The target is a DUF7344 domain-containing protein from Halobacteria.

Target sequence: MTTETSNAESRTGTDSLPANTIFELLLDDQRRDALQYLSGKVGAVALEDLVAQVALRDGEASGTRVDAITAGFRHNHLPKLIDAAVVRYDTDAGTVERRPEAAALDPFLQLARRYEP

Starting minibinder: MRKVLRVSFEEALERVKEAIREFYERYEKNERLPARSVSIYISKDGDDVYLNVSGPLSSYDDLQFKLTAEEAEEIAERVESYELVRIYRFRN

Every structure and outcome below reflects how a predictive model sees the interface, and none comes from a laboratory measurement.

## Design 1

What does R32E/S54I do to the starting binder?

Result: Predicted affinity increases, and this design becomes the template. In a binder loop, R32 forms a salt bridge with target E60, whereas E32 rests against target A61 and S62. On strand 2, S54 hydrogen-bonds to target Y37 and touches D49. I54 gives up that bond but packs against Y37, V45 and D49. The added nonpolar contact may outweigh the lost polar interactions, though neither mutation is tested alone.

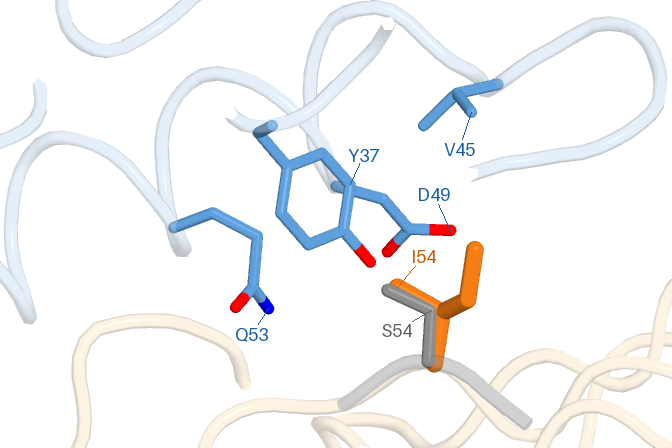
S54I beside target Y37, V45, D49 and Q53, with the old side chain gray, the new one orange and target residues blue. Each close-up shows one of several predicted models, with close polar atoms joined by dashes; the text goes by what most predictions agree on, which may be fewer bonds.

## Design 2

How does the template respond to S37G/Y60L/Y88F?

Result: Predicted affinity decreases sharply, and no reliable binding arrangement emerges. In the template, Y88 on strand 4 lies against target A46, while loop residues S37 and Y60 only graze the target. Phenylalanine retains the ring at 88, so the old contacts offer little explanation for so large a loss.

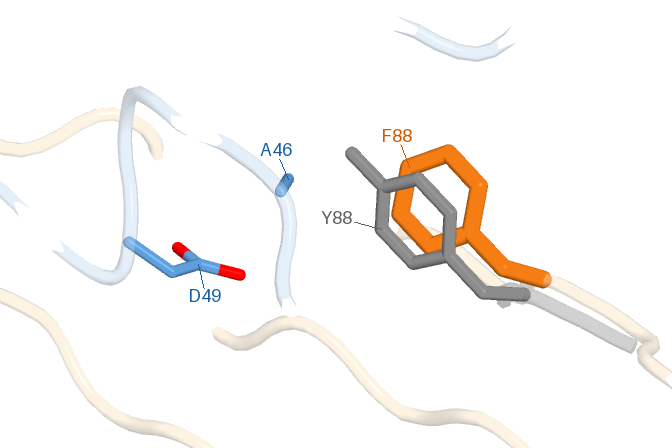
Y88F overlaid on the template's pose, near target A46 and D49.

## Design 3

What follows from P34R/Q64N?

Result: Predicted affinity decreases. Binder loop residue P34 nestles against target A52, L56 and A61, and Q64 on strand 3 hydrogen-bonds to the backbone of target G40 and V42. Neither replacement keeps a stable contact, and the binder shifts. A charged arginine probably suits that nonpolar patch poorly, and the shorter asparagine may fall short of the backbone.

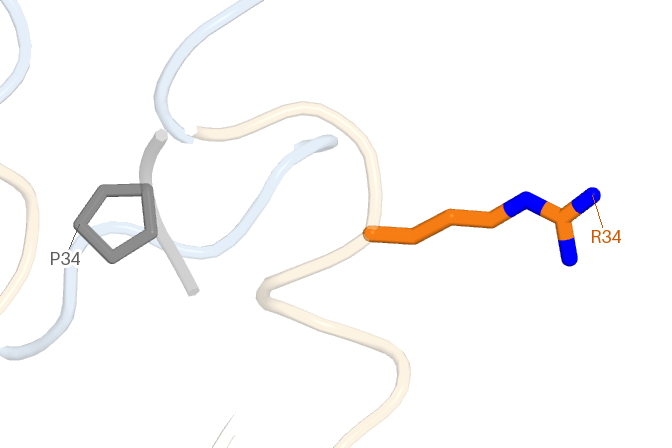
P34R, with the template overlaid on the new pose and no target residue near enough to draw.

## Design 4

Where does S43A/I54L/G55A leave the binder?

Result: Predicted affinity is essentially unchanged, so the template stays. On strand 1, A43 still touches target V42 but lacks serine's hydrogen bond to its backbone. L54 keeps target Y37 and D49 while losing V45, and loop residue A55 loses the backbone bond G55 makes with target Q53. New contacts elsewhere, including binder Y41 and N52 against target K41, may compensate.

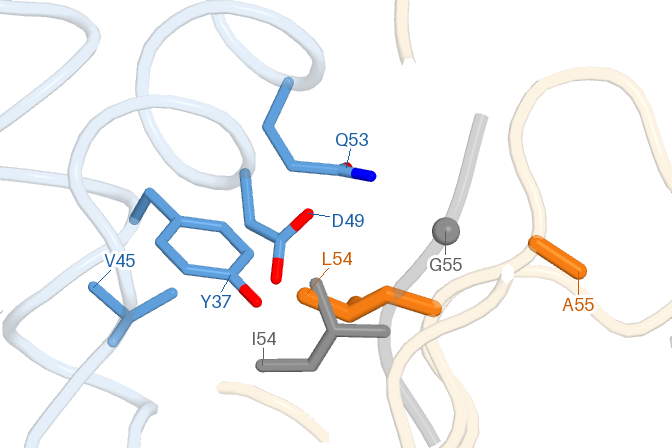
I54L and G55A with target Y37, V45, D49 and Q53.

## Design 5

What is the effect of S58N/R86W/Y88N?

Result: There is a large decrease in predicted affinity, and the binder cannot be placed with confidence. On the template's strand 4, R86 pairs with target E48 and Y88 covers target A46. Tryptophan removes the charge and asparagine the ring, plausibly undoing this strand's hold. Binder S58 has only a glancing contact with target L56 to lose.

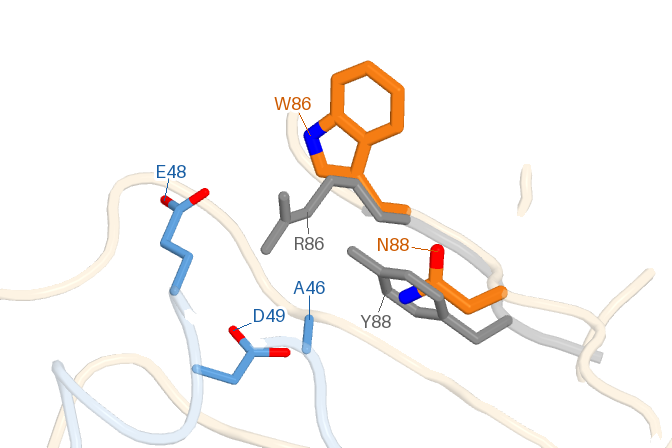
Y88N and R86W overlaid on the template's pose, near target A46, E48 and D49.

## Design 6

How does R2P/L33R fare?

Result: Predicted affinity decreases steeply. Near the binder's N-terminus, R2 lies against target G40 and V42, and P2 retains only G40. Loop position 33 hardly meets the target as either leucine or arginine, but neighboring E32 loses its contacts with target A61 and S62. R33 may therefore disturb the loop that presents E32.

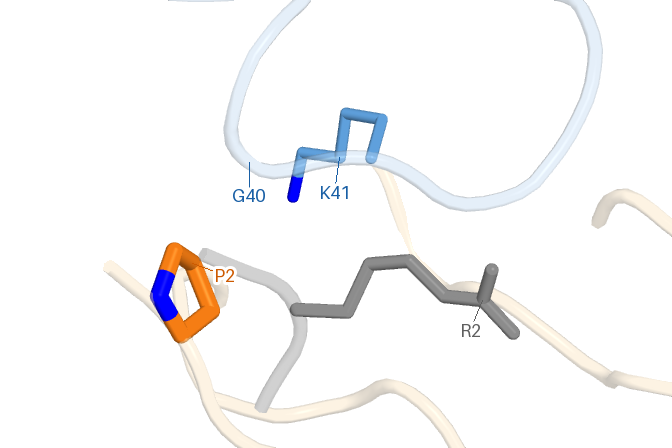
R2P near target G40 and K41, with the template overlaid on the new pose.

## Design 7

What happens with A35L/N52Q/I54V?

Result: Predicted affinity increases, making this the new template. Loop residue A35 only skims the target, whereas L35 packs against target E48, D49 and A52. On strand 2, Q52 reaches farther than asparagine, hydrogen-bonding to target K41 and lying against K41 and V42. V54 trades target Y37 and V45 for Q53 while keeping D49. The longer side chains at 35 and 52 plausibly fill gaps, although their contributions cannot be separated from that of V54.

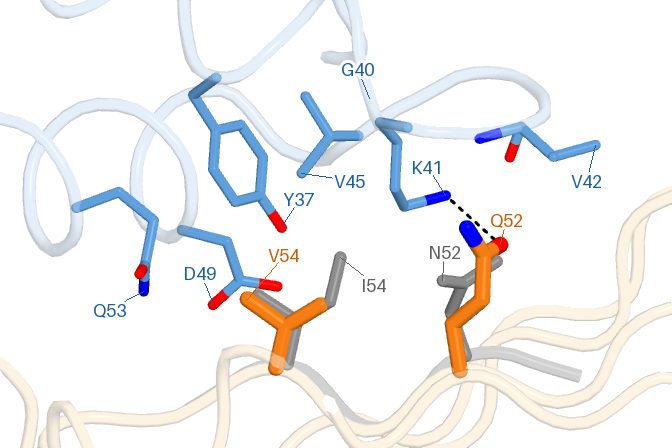
I54V and N52Q among target Y37, G40, K41, V42, V45, D49 and Q53.

## Design 8

What does R2P/Y88I do to the template?

Result: The pair decreases predicted affinity. Binder R2 now only brushes target G40, and P2 gains contact with target K41 and V42. However, I88 does not maintain tyrosine's contact with target A46, and binder S39 and S43 lose their hydrogen bonds to target D49 and V42. New polar contacts elsewhere apparently do not make up for these losses.

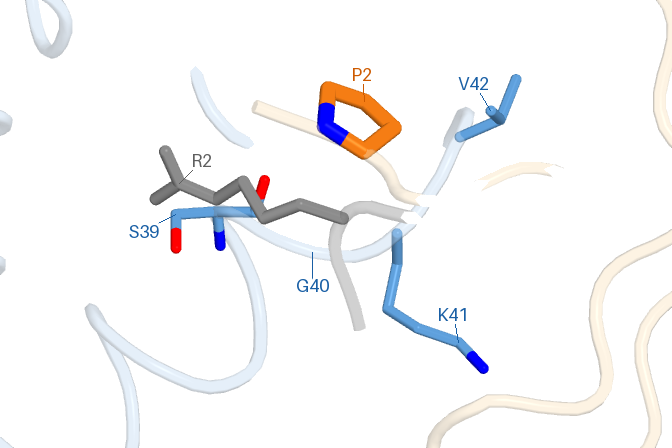
R2P near target S39, G40, K41 and V42, with the template overlaid on the new pose.

## Design 9

How does E32D/L57I/Y88E compare?

Result: A marked decrease in predicted affinity follows. The shorter binder D32 keeps target S62 but loses A61, while position 57 remains at the fringe of target L56. E88 loses the contact with target A46 and brings negative charge toward the region of target E48 and D49, where repulsion is plausible. A new salt bridge from binder D61 to target R57 does not rescue the design.

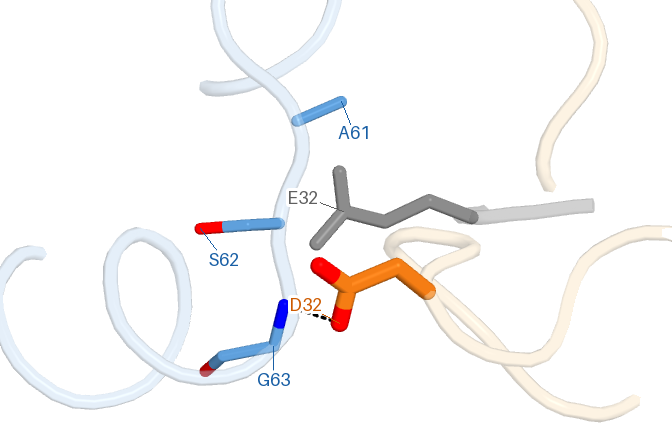
E32D beside target A61, S62 and G63.

## Design 10

What comes of L33Q/L35A?

Result: Predicted affinity decreases greatly. Returning binder position 35 to alanine replaces packing against target E48, D49 and A52 with a faint touch on A52. Position 33 stays marginal, though binder E32 loses target S62. This supports a role for leucine's bulk at 35, but Q33 may share responsibility by altering the loop.

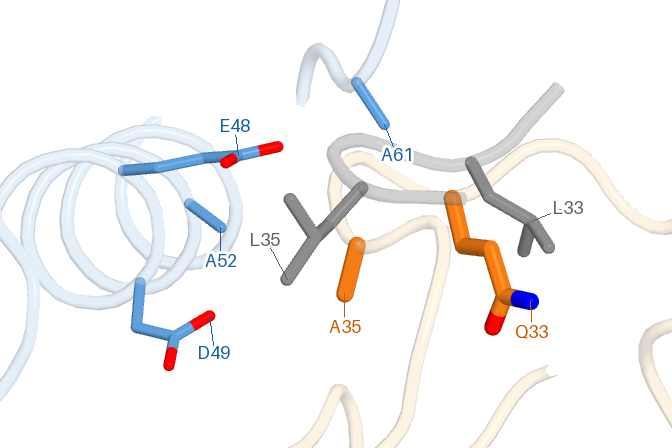
L35A and L33Q with target E48, D49, A52 and A61.

## Design 11

What is the outcome of L57G/D61G?

Result: Predicted affinity decreases. Binder position 57 only grazes target L56 before and after, and G61 loses the slight contact D61 has with target Q53. These small changes do not explain the result well. Glycines add flexibility, which might make this loop costlier to hold in place.

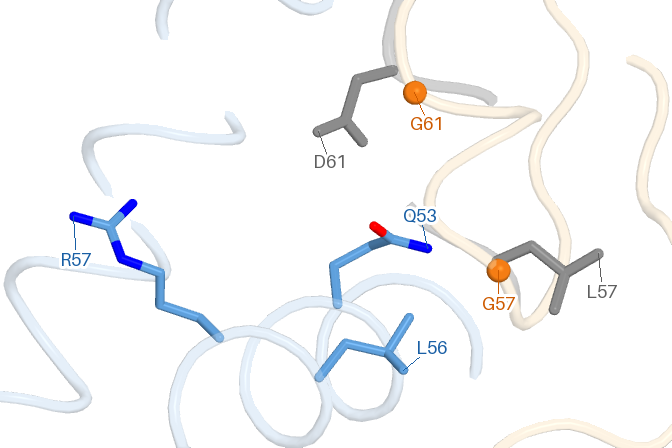
L57G and D61G near target Q53, L56 and R57.

## Design 12

How does the binder respond to L35Y/Y41D?

Result: Predicted affinity decreases drastically, with no dependable model of the complex. On the template's strand 1, Y41 packs against target K41, V45 and D49, and hydrogen-bonds to D49 and the backbone of A46. Aspartate removes the ring and would put a negative charge near target D49. Tyrosine at binder position 35 may also be too large for the space leucine fills.

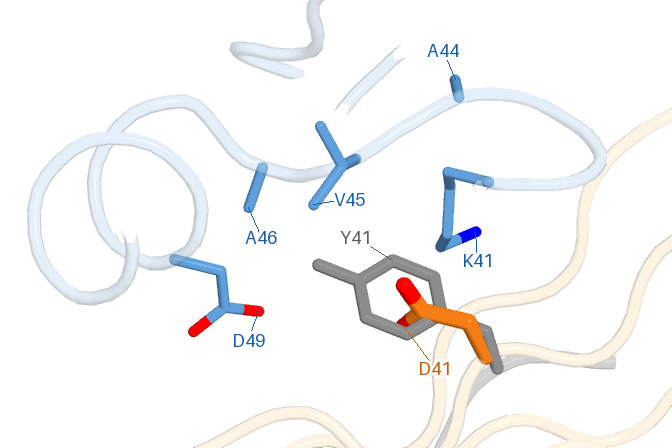
Y41D overlaid on the template's pose, among target K41, A44, V45, A46 and D49.

## Design 13

What does Q64E/R86H change?

Result: The decrease in predicted affinity is large. In this template, binder R86 forms salt bridges with target E48 and D49. Histidine, shorter and mostly neutral, holds no lasting contact. Binder position 64 is peripheral both before and after, so the lost charge pairing is the likelier cause, though it is not isolated.

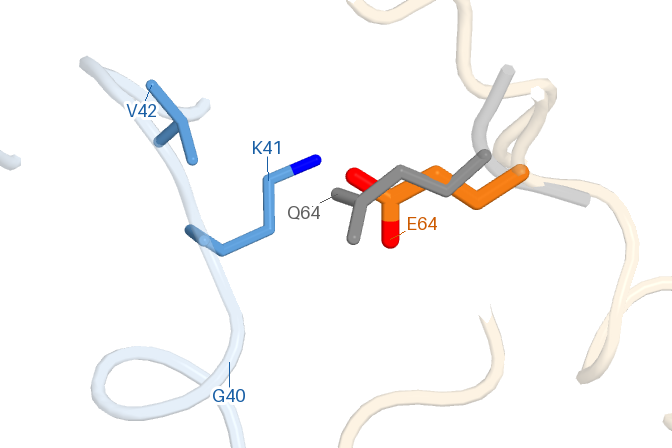
Q64E near target G40, K41 and V42.

## Design 14

Where does K44P/Q52R lead?

Result: Predicted affinity decreases. Binder R52 gives up glutamine's hydrogen bond to target K41, but bonds to the backbone of target V42 and A44 and adds packing against G43. On strand 1, P44 loses lysine's light touch on V42, and neighboring S43 loses its bond to that residue. Proline may distort the strand, or arginine may sit uneasily beside the positive target K41.

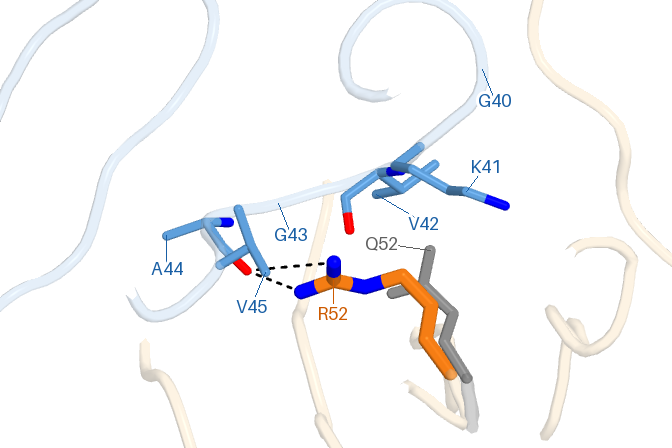
Q52R alongside target G40, K41, V42, G43, A44 and V45.

## Design 15

What is the effect of E32W/Y41W/V54H?

Result: Together they decrease predicted affinity. Binder W32 extends its contacts to target V66, and H54 hydrogen-bonds to target Y37 while packing against Y37, K41, V45 and D49. W41, however, loses tyrosine's hydrogen bonds and lies against target A46 and T95 as the binder shifts. The larger rings seem to gain surface at the expense of the original fit.

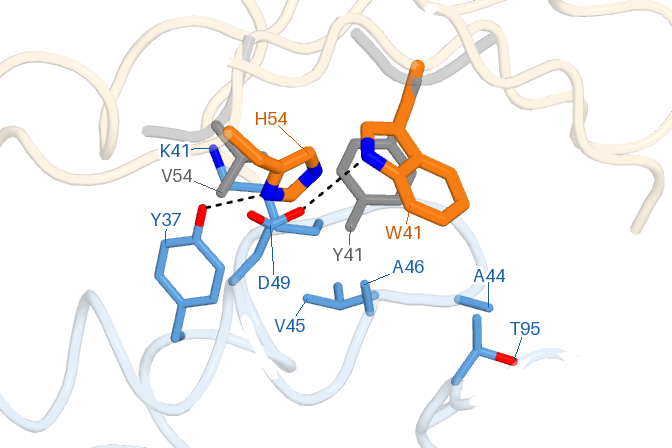
Y41W and V54H with target Y37, K41, A44, V45, A46, D49 and T95.

## Design 16

How does P56Y/S58W fare?

Result: Predicted affinity decreases sharply. Both binder loop positions only skim target L56, and the aromatic replacements make no substantial contact either. Binder E32 loses target A61, but the contacts do not account for a drop this large. Removing proline and adding bulk may change the loop's shape.

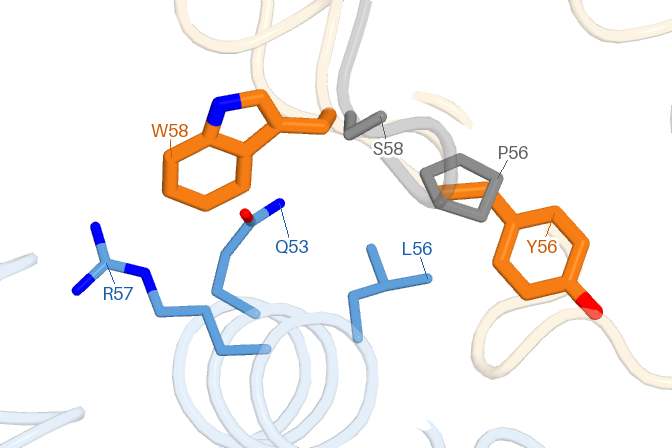
S58W and P56Y near target Q53, L56 and R57.

## Design 17

What follows from P34F/S58R/D61E?

Result: Predicted affinity decreases. Binder F34 keeps proline's partners, target A52, L56 and A61, and adds V66. R58 packs against target L56 and hydrogen-bonds to its backbone, while E61 loses a slight contact with target Q53. Meanwhile, binder E32 loses target A61 and L35 loses target D49, suggesting that proline helps position its neighbors.

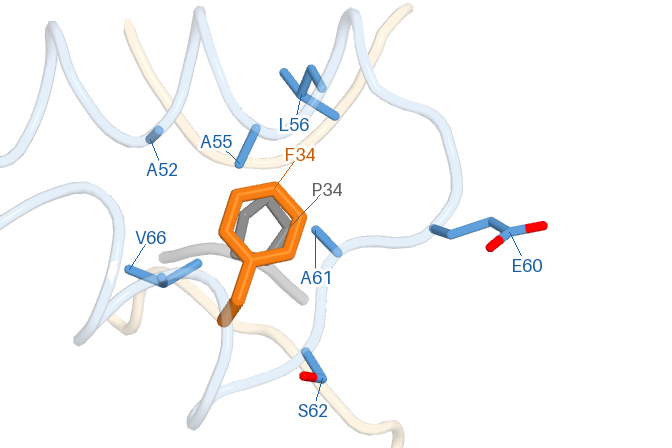
P34F among target A52, A55, L56, E60, A61, S62 and V66.

## Design 18

What does M1W/S58L do?

Result: This combination decreases predicted affinity. The binder's first residue stays marginal, moving from target G40 and R57 to target S39. L58 packs against target L56, which serine only brushes, while binder Q52 loses contact with target V42. The contacts give no clear explanation, but the added hydrophobic bulk brings no net benefit.

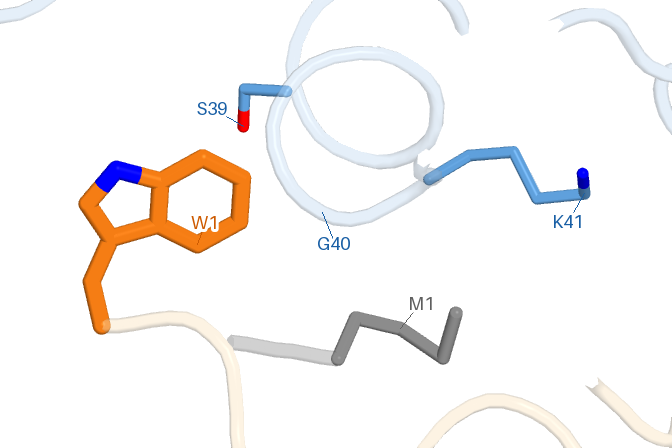
M1W near target S39, G40 and K41, with the template overlaid on the new pose.

## Design 19

What happens with P34G/R86I?

Result: Predicted affinity decreases severely, and the binder's placement becomes uncertain. Glycine removes the ring that rests against target A52, L56 and A61, and isoleucine removes the charge that pairs with target E48 and D49. Losing either anchor could contribute.

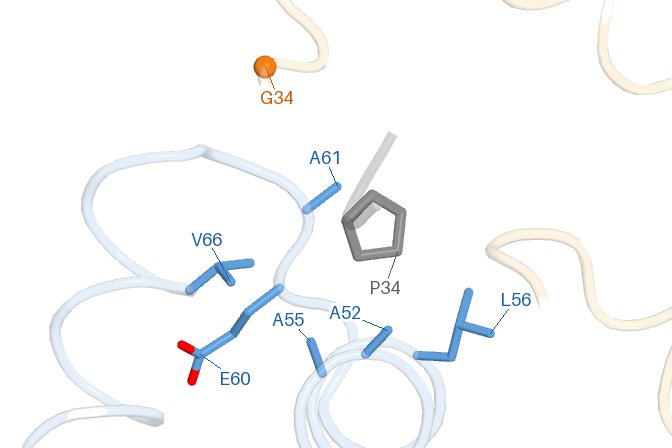
P34G overlaid on the template's pose, near target A52, A55, L56, E60, A61 and V66.

## What the target wants

Design 7 is the best overall. It carries R32E/A35L/N52Q/S54V relative to the start, with higher predicted affinity and a confidently modelled interface.

Final sequence: MRKVLRVSFEEALERVKEAIREFYERYEKNEELPLRSVSIYISKDGDDVYLQVVGPLSSYDDLQFKLTAEEAEEIAERVESYELVRIYRFRN

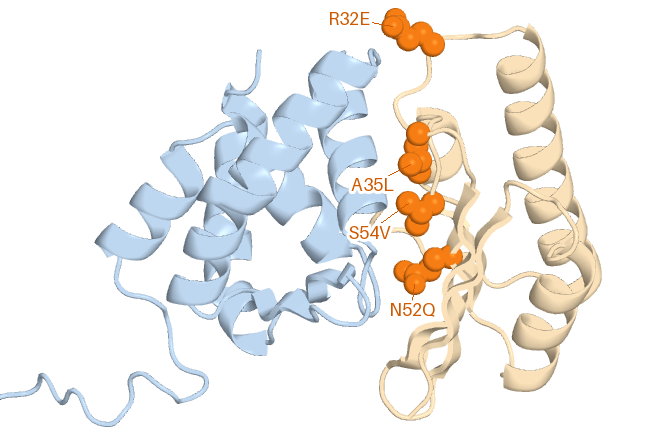
The final complex, with the target pale blue, the binder pale orange and side chains that differ from the start as orange spheres.

Because every design combines mutations, preferences at single positions are inferences. Around target A46, E48 and D49, the predictions favor binder Y41 for both packing and hydrogen bonds, R86 for positive charge and Y88 to cover A46. Binder S39 adds a hydrogen bond to D49.

Along the target helix bearing A52 and L56, they favor a compact, rigid P34 and a medium-sized nonpolar L35, with E32 resting on the nearby target loop. Binder position 54 suits an aliphatic side chain such as valine or isoleucine. At target K41 and V42, the favored partner is the neutral, polar Q52, with binder Y50 and S43 also against V42. The hydrogen bonds from binder S43 and G55 appear more dispensable.

The predictions argue against replacing binder P34, Y41, R86 or Y88, shrinking L35, or bringing negative charge near target E48 and D49. They also discourage changes to L33 and added bulk or glycines in the binder loop spanning 56 to 61, even though those positions hardly touch the target.